The target was glucosidase 2 subunit beta-like, from Euteleostomi.

Target sequence: MLFCTLTVLAAEETRDDYRLTEKHLYQIKEDIRKLEEELSMDFGPHHEFVFMHRECYEITNEYVYKICPFHKVTQKSKQGGMETLLGVWGSWAGSEENKYSMMKFEDGAPCWQGPYRSVQVKLLCGEQTAVMSSAEPSHCEYLFELQTPAACNQPAPALKHEEL

Starting minibinder: NLKKANKKRAKELKKKIEEESKKSPDMADKRRKYANELFDIVRLVGELENSKELEKKGEEIVDKIGKGKGNKVKLAEELIKVLFGE

Folding the sequences together gives this model.
Amino acid sequence: MLFCTLTVLAAEETRDDYRLTEKHLYQIKEDIRKLEEELSMDFGPHHEFVFMHRECYEITNEYVYKICPFHKVTQKSKQGGMETLLGVWGSWAGSEENKYSMMKFEDGAPCWQGPYRSVQVKLLCGEQTAVMSSAEPSHCEYLFELQTPAACNQPAPALKHEEL
Amino acid sequence: NLKKANKKRAKELKKKIEEESKKSPDMADKRRKYANELFDIVRLVGELENSKELEKKGEEIVDKIGKGKGNKVKLAEELIKVLFGE
């Protein structure tokens, strides 16, 4: 019986070593995926919006709304409960003159007799980053106004060739 | 205690529906708002209980409330009983 016990202990040690190696490989793969995701994100032509990455901004009126640029938008009852997903980061959706004037979040939670929830965030020039207003102009289609210094930039002039 | 918090919210919504029914006419916009809030609660409870049957039963009641088919206060009471056993 001693031989069987030693065989079981050796098998357990081998399994543990394999699991640690798999765990390290998984973590490396996740780190690579995260870096590739960050490299593909559009934070503006001069990276003006990178400071918003992994930040969230709140406004409270009928609900507590939480806007996390480049990630998601949620709402929560003021009395508590679970957050409802209003949308996941989609794209910049501004005008041809300034595509960075609007954020679009899509594929939110299902809505009673409505589209899946979605969000637009209008960016406005301001001295500090803050959510200024919230609205639901169409059923389960939400509109927020977010002021930020990052929105104060002008598009580059088309014909400037200067040394400056 | 997420389920207990949402039970309290469902009861508060029922009370709000009852009070507004006494004060103002039944308006489609108000029914839609209440239906959507109750819809969220139904989906949450269905997820917590891992029960598509519970979710479906709850959604059917929410549809009646949103479409104005029946007494919305009684339907809200029925919904609370279905979701929480009360």

All structures and effects described here were computed by a prediction model, not measured, and real binding may differ.

The first mutant changed the binder's leucine 2 to isoleucine, arginine 9 to isoleucine and aspartate 40 to proline, and was predicted to impair binding severely. In the starting design, which served as the baseline, Leu2 lay against target Met82, Arg9 lay against target Ser77, and Asp40 formed a salt bridge with target Arg117. The mutant could not be placed reliably on the target. Proline removed the bridging charge and may have distorted helix 2, though its effect was not isolated.

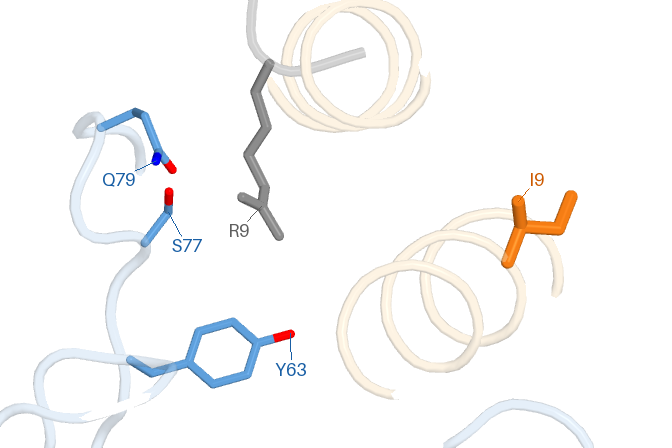
Arginine 9 to isoleucine, overlaid on the baseline pose, with the old side chain gray, the new one orange and target Tyr63, Ser77 and Gln79 blue. These views use one predicted model apiece and draw its polar contacts as dashes; the text follows the consensus of the predictions, so the two can differ.

Changing leucine 44 to lysine greatly impaired predicted binding. The leucine, on helix 2, had rested against target Met82, and the mutant had no dependable binding position. A charge may have been costly at this hydrophobic contact, at least in this sequence background.

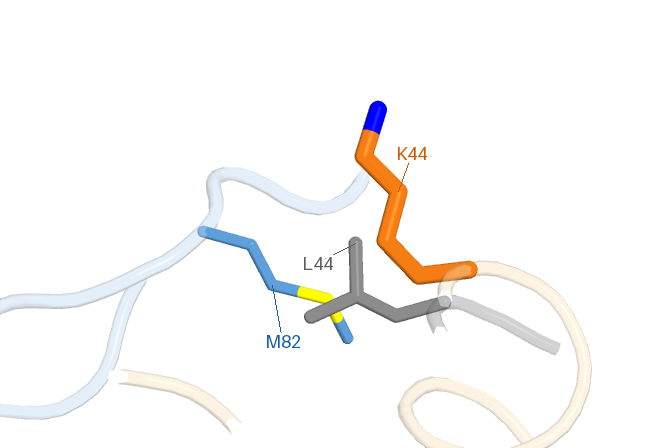
Leucine 44 to lysine, beside target Met82.

Leucine 2 to phenylalanine, arginine 9 to lysine and aspartate 40 to serine were together expected to impair binding sharply. No convincing complex emerged. Serine is uncharged and could not preserve the salt bridge to target Arg117, but the two helix 1 substitutions may also have contributed.

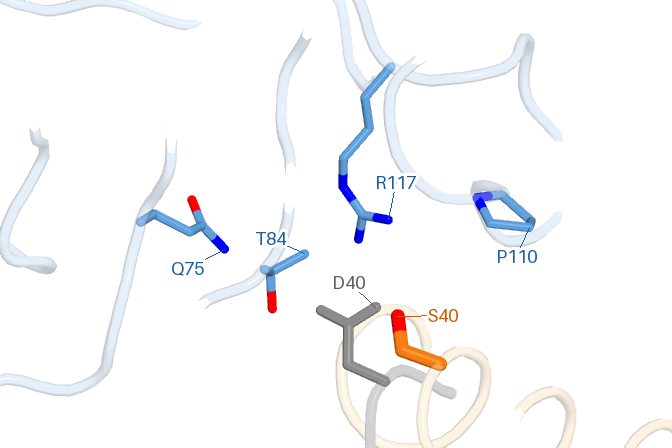
Aspartate 40 to serine, with target Gln75, Thr84, Pro110 and Arg117.

Aspartate 63 to tryptophan, on helix 3, was predicted to impair binding. The aspartate had made a hydrogen bond to target Trp112, and the mutant's placement was uncertain. A small hydrogen bond acceptor probably suited this spot better than a bulky ring.

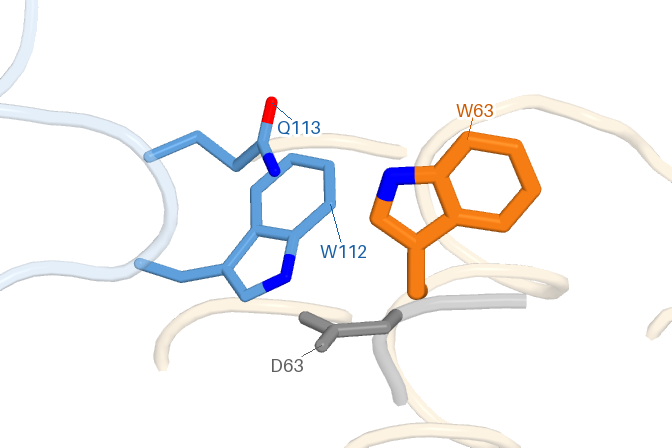
Aspartate 63 to tryptophan, near target Trp112 and Gln113.

Pairing aspartate 40 to asparagine with arginine 43 to threonine impaired modelled binding. The salt bridge to target Arg117 became a hydrogen bond, and the shorter residue at position 43 lost its packing against target Pro110. Either loss could have been responsible.

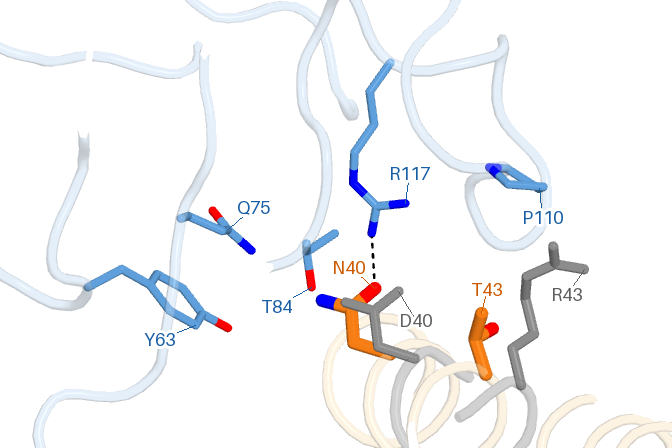
Aspartate 40 to asparagine and arginine 43 to threonine, with target residues including Pro110 and Arg117.

The next mutant combined lysine 4 to glutamate, leucine 44 to lysine and lysine 72 to proline, and was predicted to improve binding. Lys44 kept the packing against target Met82 and added a hydrogen bond to target Thr84, as suits a hydrocarbon chain with a polar tip. Yet this substitution alone had been harmful, so one or both companions apparently mattered. Neither position had a lasting target contact before or after, leaving their role unexplained. All three substitutions entered the baseline.

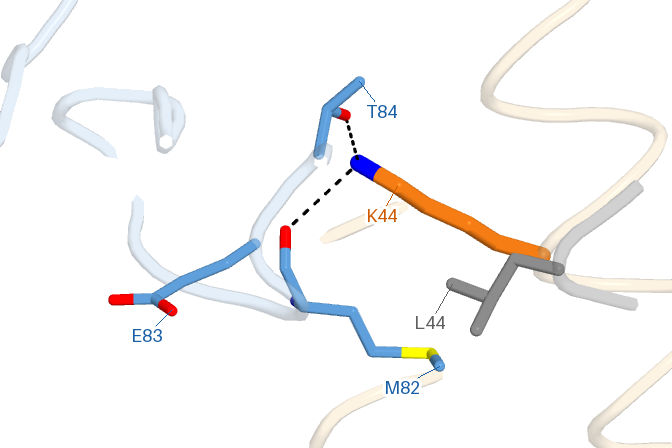
Leucine 44 to lysine, with target Met82, Glu83 and Thr84.

Lysine 8 to glutamate, alanine 35 to proline and asparagine 36 to lysine severely impaired computed binding. The binder's Ala35 and Asn36 had both pressed against target Trp112, and Asn36 had made hydrogen bonds to that residue's backbone and to target Arg117. No reliable arrangement remained, plausibly because proline disturbed helix 2 and lysine could not reproduce those bonds.

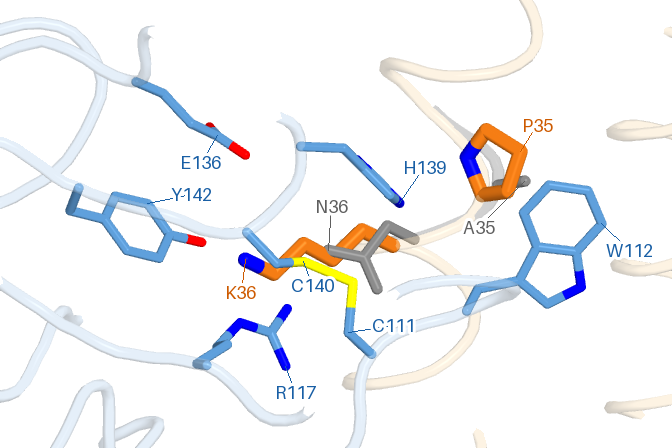
Alanine 35 to proline and asparagine 36 to lysine, overlaid on the baseline pose near target Trp112, Arg117 and His139.

Lysine 8 to threonine, glutamate 12 to glutamine and arginine 43 to lysine left predicted binding essentially unchanged. Position 8 still had no stable contact, position 12 still grazed target Gln79, and position 43 eased away from target Pro110. These modest changes seemed tolerated but were not carried forward.

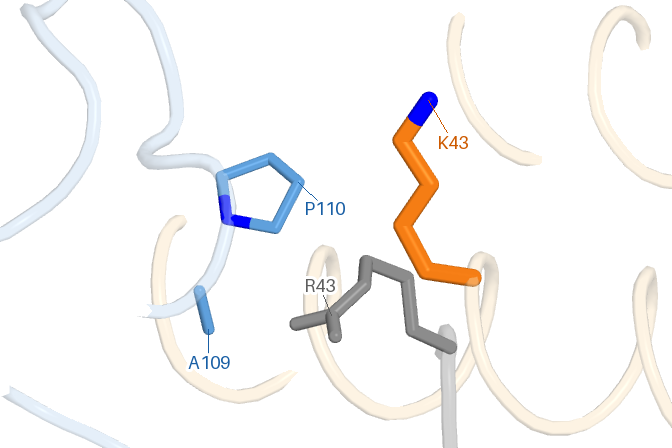
Arginine 43 to lysine, beside target Ala109 and Pro110.

A mutant carrying asparagine 36 to serine, aspartate 40 to asparagine and aspartate 63 to lysine was expected to impair binding greatly. The original side chains had supplied polar bonds to target Trp112 and Arg117, and the mutant found no clear position. Disturbing them together probably undermined that whole patch.

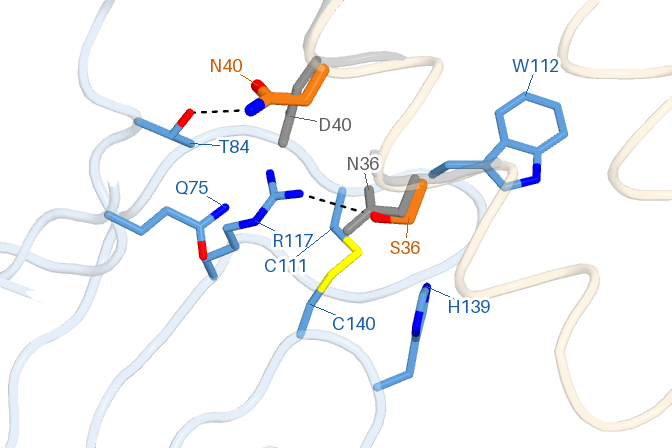
Asparagine 36 to serine and aspartate 40 to asparagine, with target residues including Trp112, Arg117 and His139.

With alanine 5 to serine, glutamate 12 to aspartate and glutamate 37 to phenylalanine, predicted binding was heavily impaired. Glu37 had packed against target Tyr63 and formed a hydrogen bond with it, whereas phenylalanine, lacking a polar group, only brushed it. Position 12 lost its faint contact with target Gln79, and position 5 remained unengaged. The binder also shifted, separating Leu2 from target Met82, and a new hydrogen bond from Asp63 to target Gln113 evidently did not compensate.

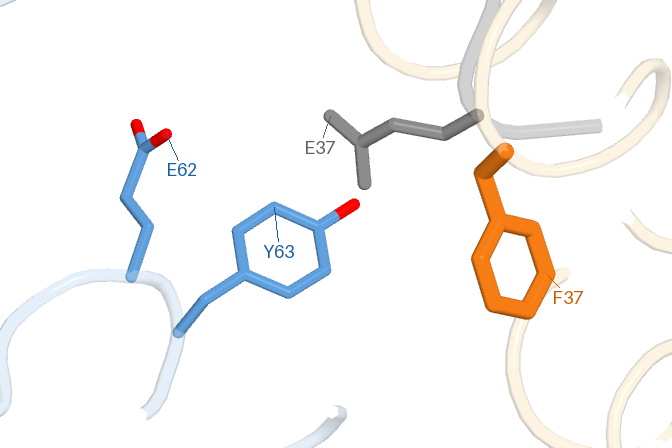
Glutamate 37 to phenylalanine, near target Glu62 and Tyr63.

Glutamate 47 to proline was predicted to impair binding severely. The glutamate had made no persistent target contact, yet the mutant could not be positioned with confidence. Proline lacks the backbone hydrogen that helical bonding needs, so damage to helix 2 was the likely cause.

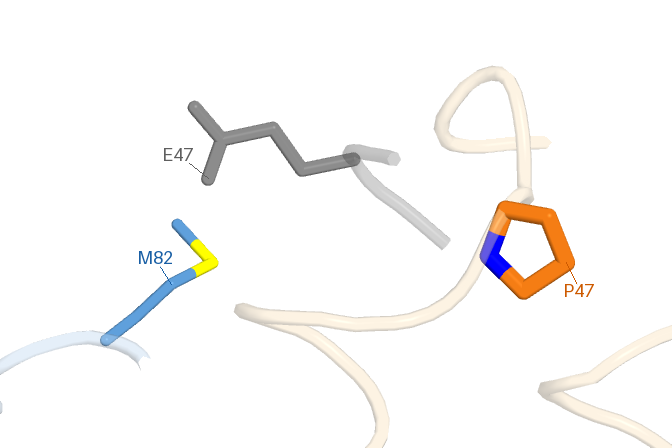
Glutamate 47 to proline, overlaid on the baseline pose near target Met82.

Alanine 28 to proline improved predicted binding. Neither residue engaged the target, and the binder's Asn36 lost its hydrogen bond to target Arg117, so the contacts did not explain the gain. This proline sat in a loop, where its rigidity may have steadied a useful shape. It joined the baseline.

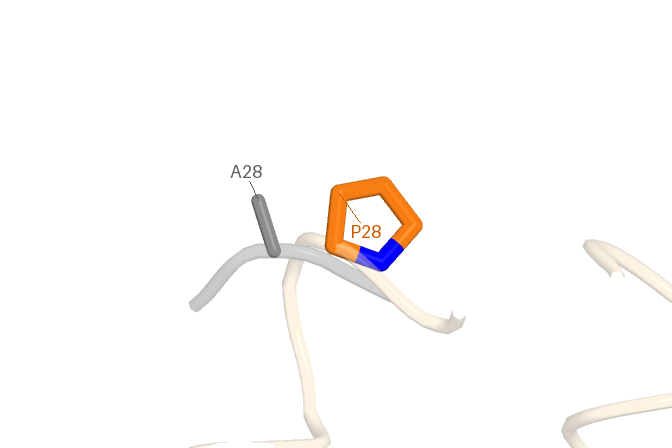
Alanine 28 to proline, with no target residue near enough to show.

Together, alanine 5 to tyrosine, asparagine 6 to isoleucine and arginine 43 to methionine greatly impaired modelled binding. Tyr5 settled against target Gly80 and Gly81, position 6 still skimmed target Met82, and Asn36 regained its bond to target Arg117. However, position 43 lost target Pro110, Leu2 lost target Met82, and Lys44 lost hydrogen bonds to the target's Thr84 and Met82 backbone. The large ring may have gained its contacts at the expense of nearby ones.

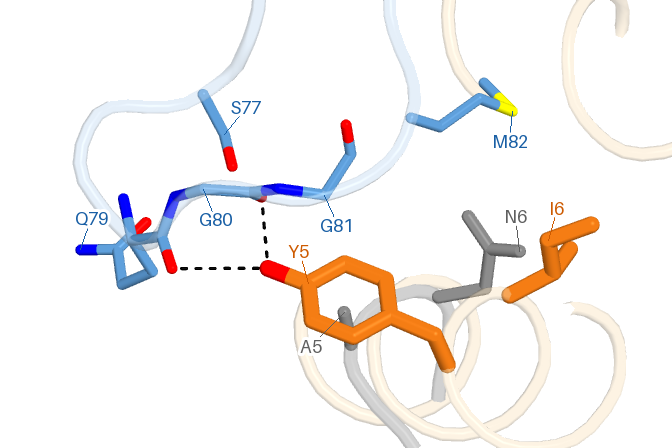
Alanine 5 to tyrosine and asparagine 6 to isoleucine, with target residues including Gly80, Gly81 and Met82.

Leucine 48 to tyrosine, on helix 2, was expected to impair binding. Leucine had nestled against target Met82, while the larger, more polar tyrosine held no contact, suggesting a poorer fit. Elsewhere, Arg9 switched its hydrogen bond from target Tyr63 to target Ser77, Leu2 left target Gly81, and Arg32 lost its bond to the backbone of target Gln113.

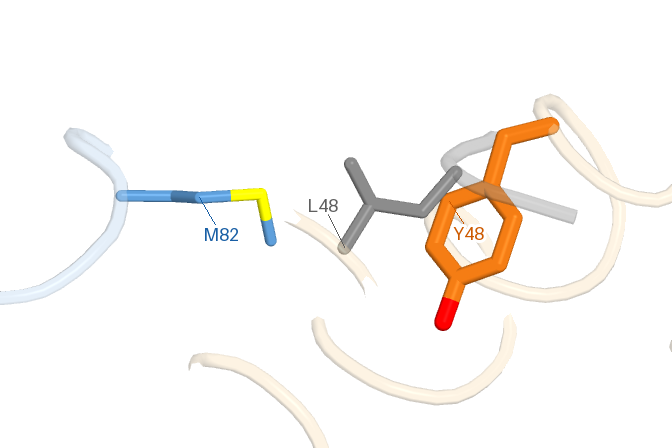
Leucine 48 to tyrosine, near target Met82.

Combining alanine 5 to tyrosine with leucine 48 to valine sharply impaired computed binding. Tyr5 again met target Gly81, but the shorter valine lost target Met82. Despite some gains elsewhere, Leu2 left target Gly81, and hydrogen bonds disappeared from Arg9 to target Tyr63 and from Lys44 to the target's Met82 backbone. Both added bulk at position 5 and reduced reach at 48 were plausible causes.

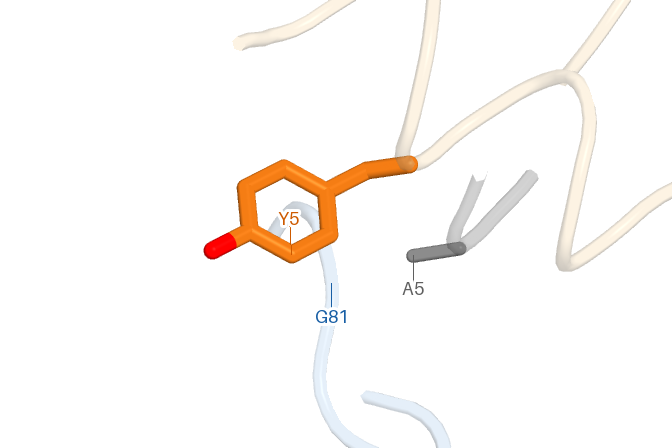
Alanine 5 to tyrosine, beside target Gly81.

On its own, asparagine 36 to serine was predicted to impair binding. Asparagine had bonded to the backbone of target Trp112 and packed against both that residue and target His139. Serine made only glancing contacts, apparently being too short to fill the site.

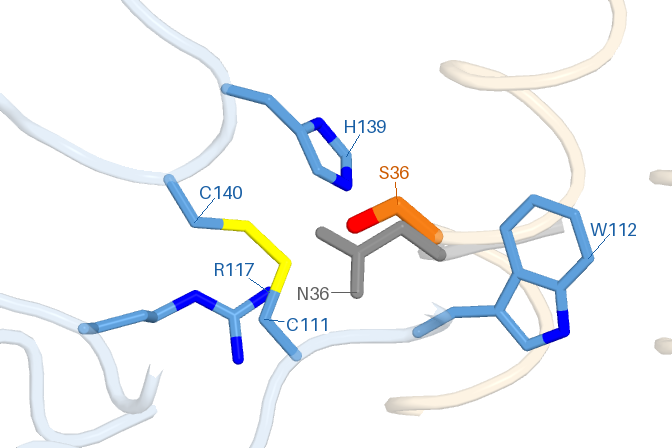
Asparagine 36 to serine, among target Cys111, Trp112, Arg117, His139 and Cys140.

Arginine 9 to asparagine with glutamate 47 to arginine improved predicted binding. Position 9 exchanged a hydrogen bond to target Tyr63 for one to target Ser77, while position 47 stayed in only faint contact with target Met82. A compact amide may have suited the serine hydroxyl, but neither substitution was tested alone. Both were kept.

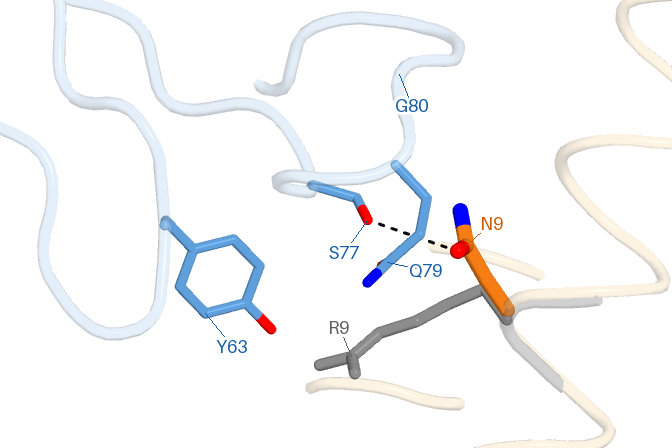
Arginine 9 to asparagine, with target Tyr63, Ser77, Gln79 and Gly80.

That mutant was the best design overall, with a confidently modelled interface and greatly improved predicted binding relative to the start. It carried lysine 4 to glutamate, arginine 9 to asparagine, alanine 28 to proline, leucine 44 to lysine, glutamate 47 to arginine and lysine 72 to proline.

Final sequence: NLKEANKKNAKELKKKIEEESKKSPDMPDKRRKYANELFDIVRKVGRLENSKELEKKGEEIVDKIGKGKGNPVKLAEELIKVLFGE

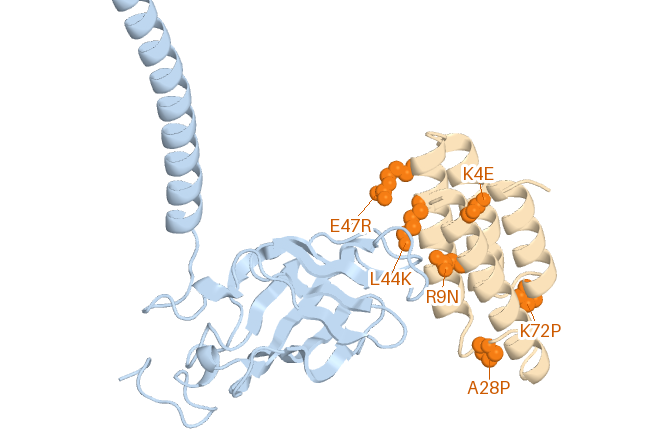
The final complex, with the target pale blue, the binder pale orange and side chains that differ from the start as orange spheres.

The predictions favored a binder that lay along the target by helix 2 and surrounded target Trp112 with Arg32, Ala35, Asn36 and Phe39, backed by Val62, Asp63 and Lys67 of helix 3. Single substitutions supported an amide at 36, a small acceptor at 63, and leucine at 48 against target Met82. Combined substitutions pointed less directly to an acid at 40 for target Arg117, a hydrogen bond acceptor at 37 for target Tyr63, and a long side chain at 43 for target Pro110. Lysine at 44, reaching target Met82 and Thr84, and asparagine at 9, reaching target Ser77, were favored in the company of other changes. Proline was favored in the loop at 28, but the predictions argued against proline within helix 2, aromatic replacements at 48 or 63, and combinations that put tyrosine at 5 or removed the acid at 40.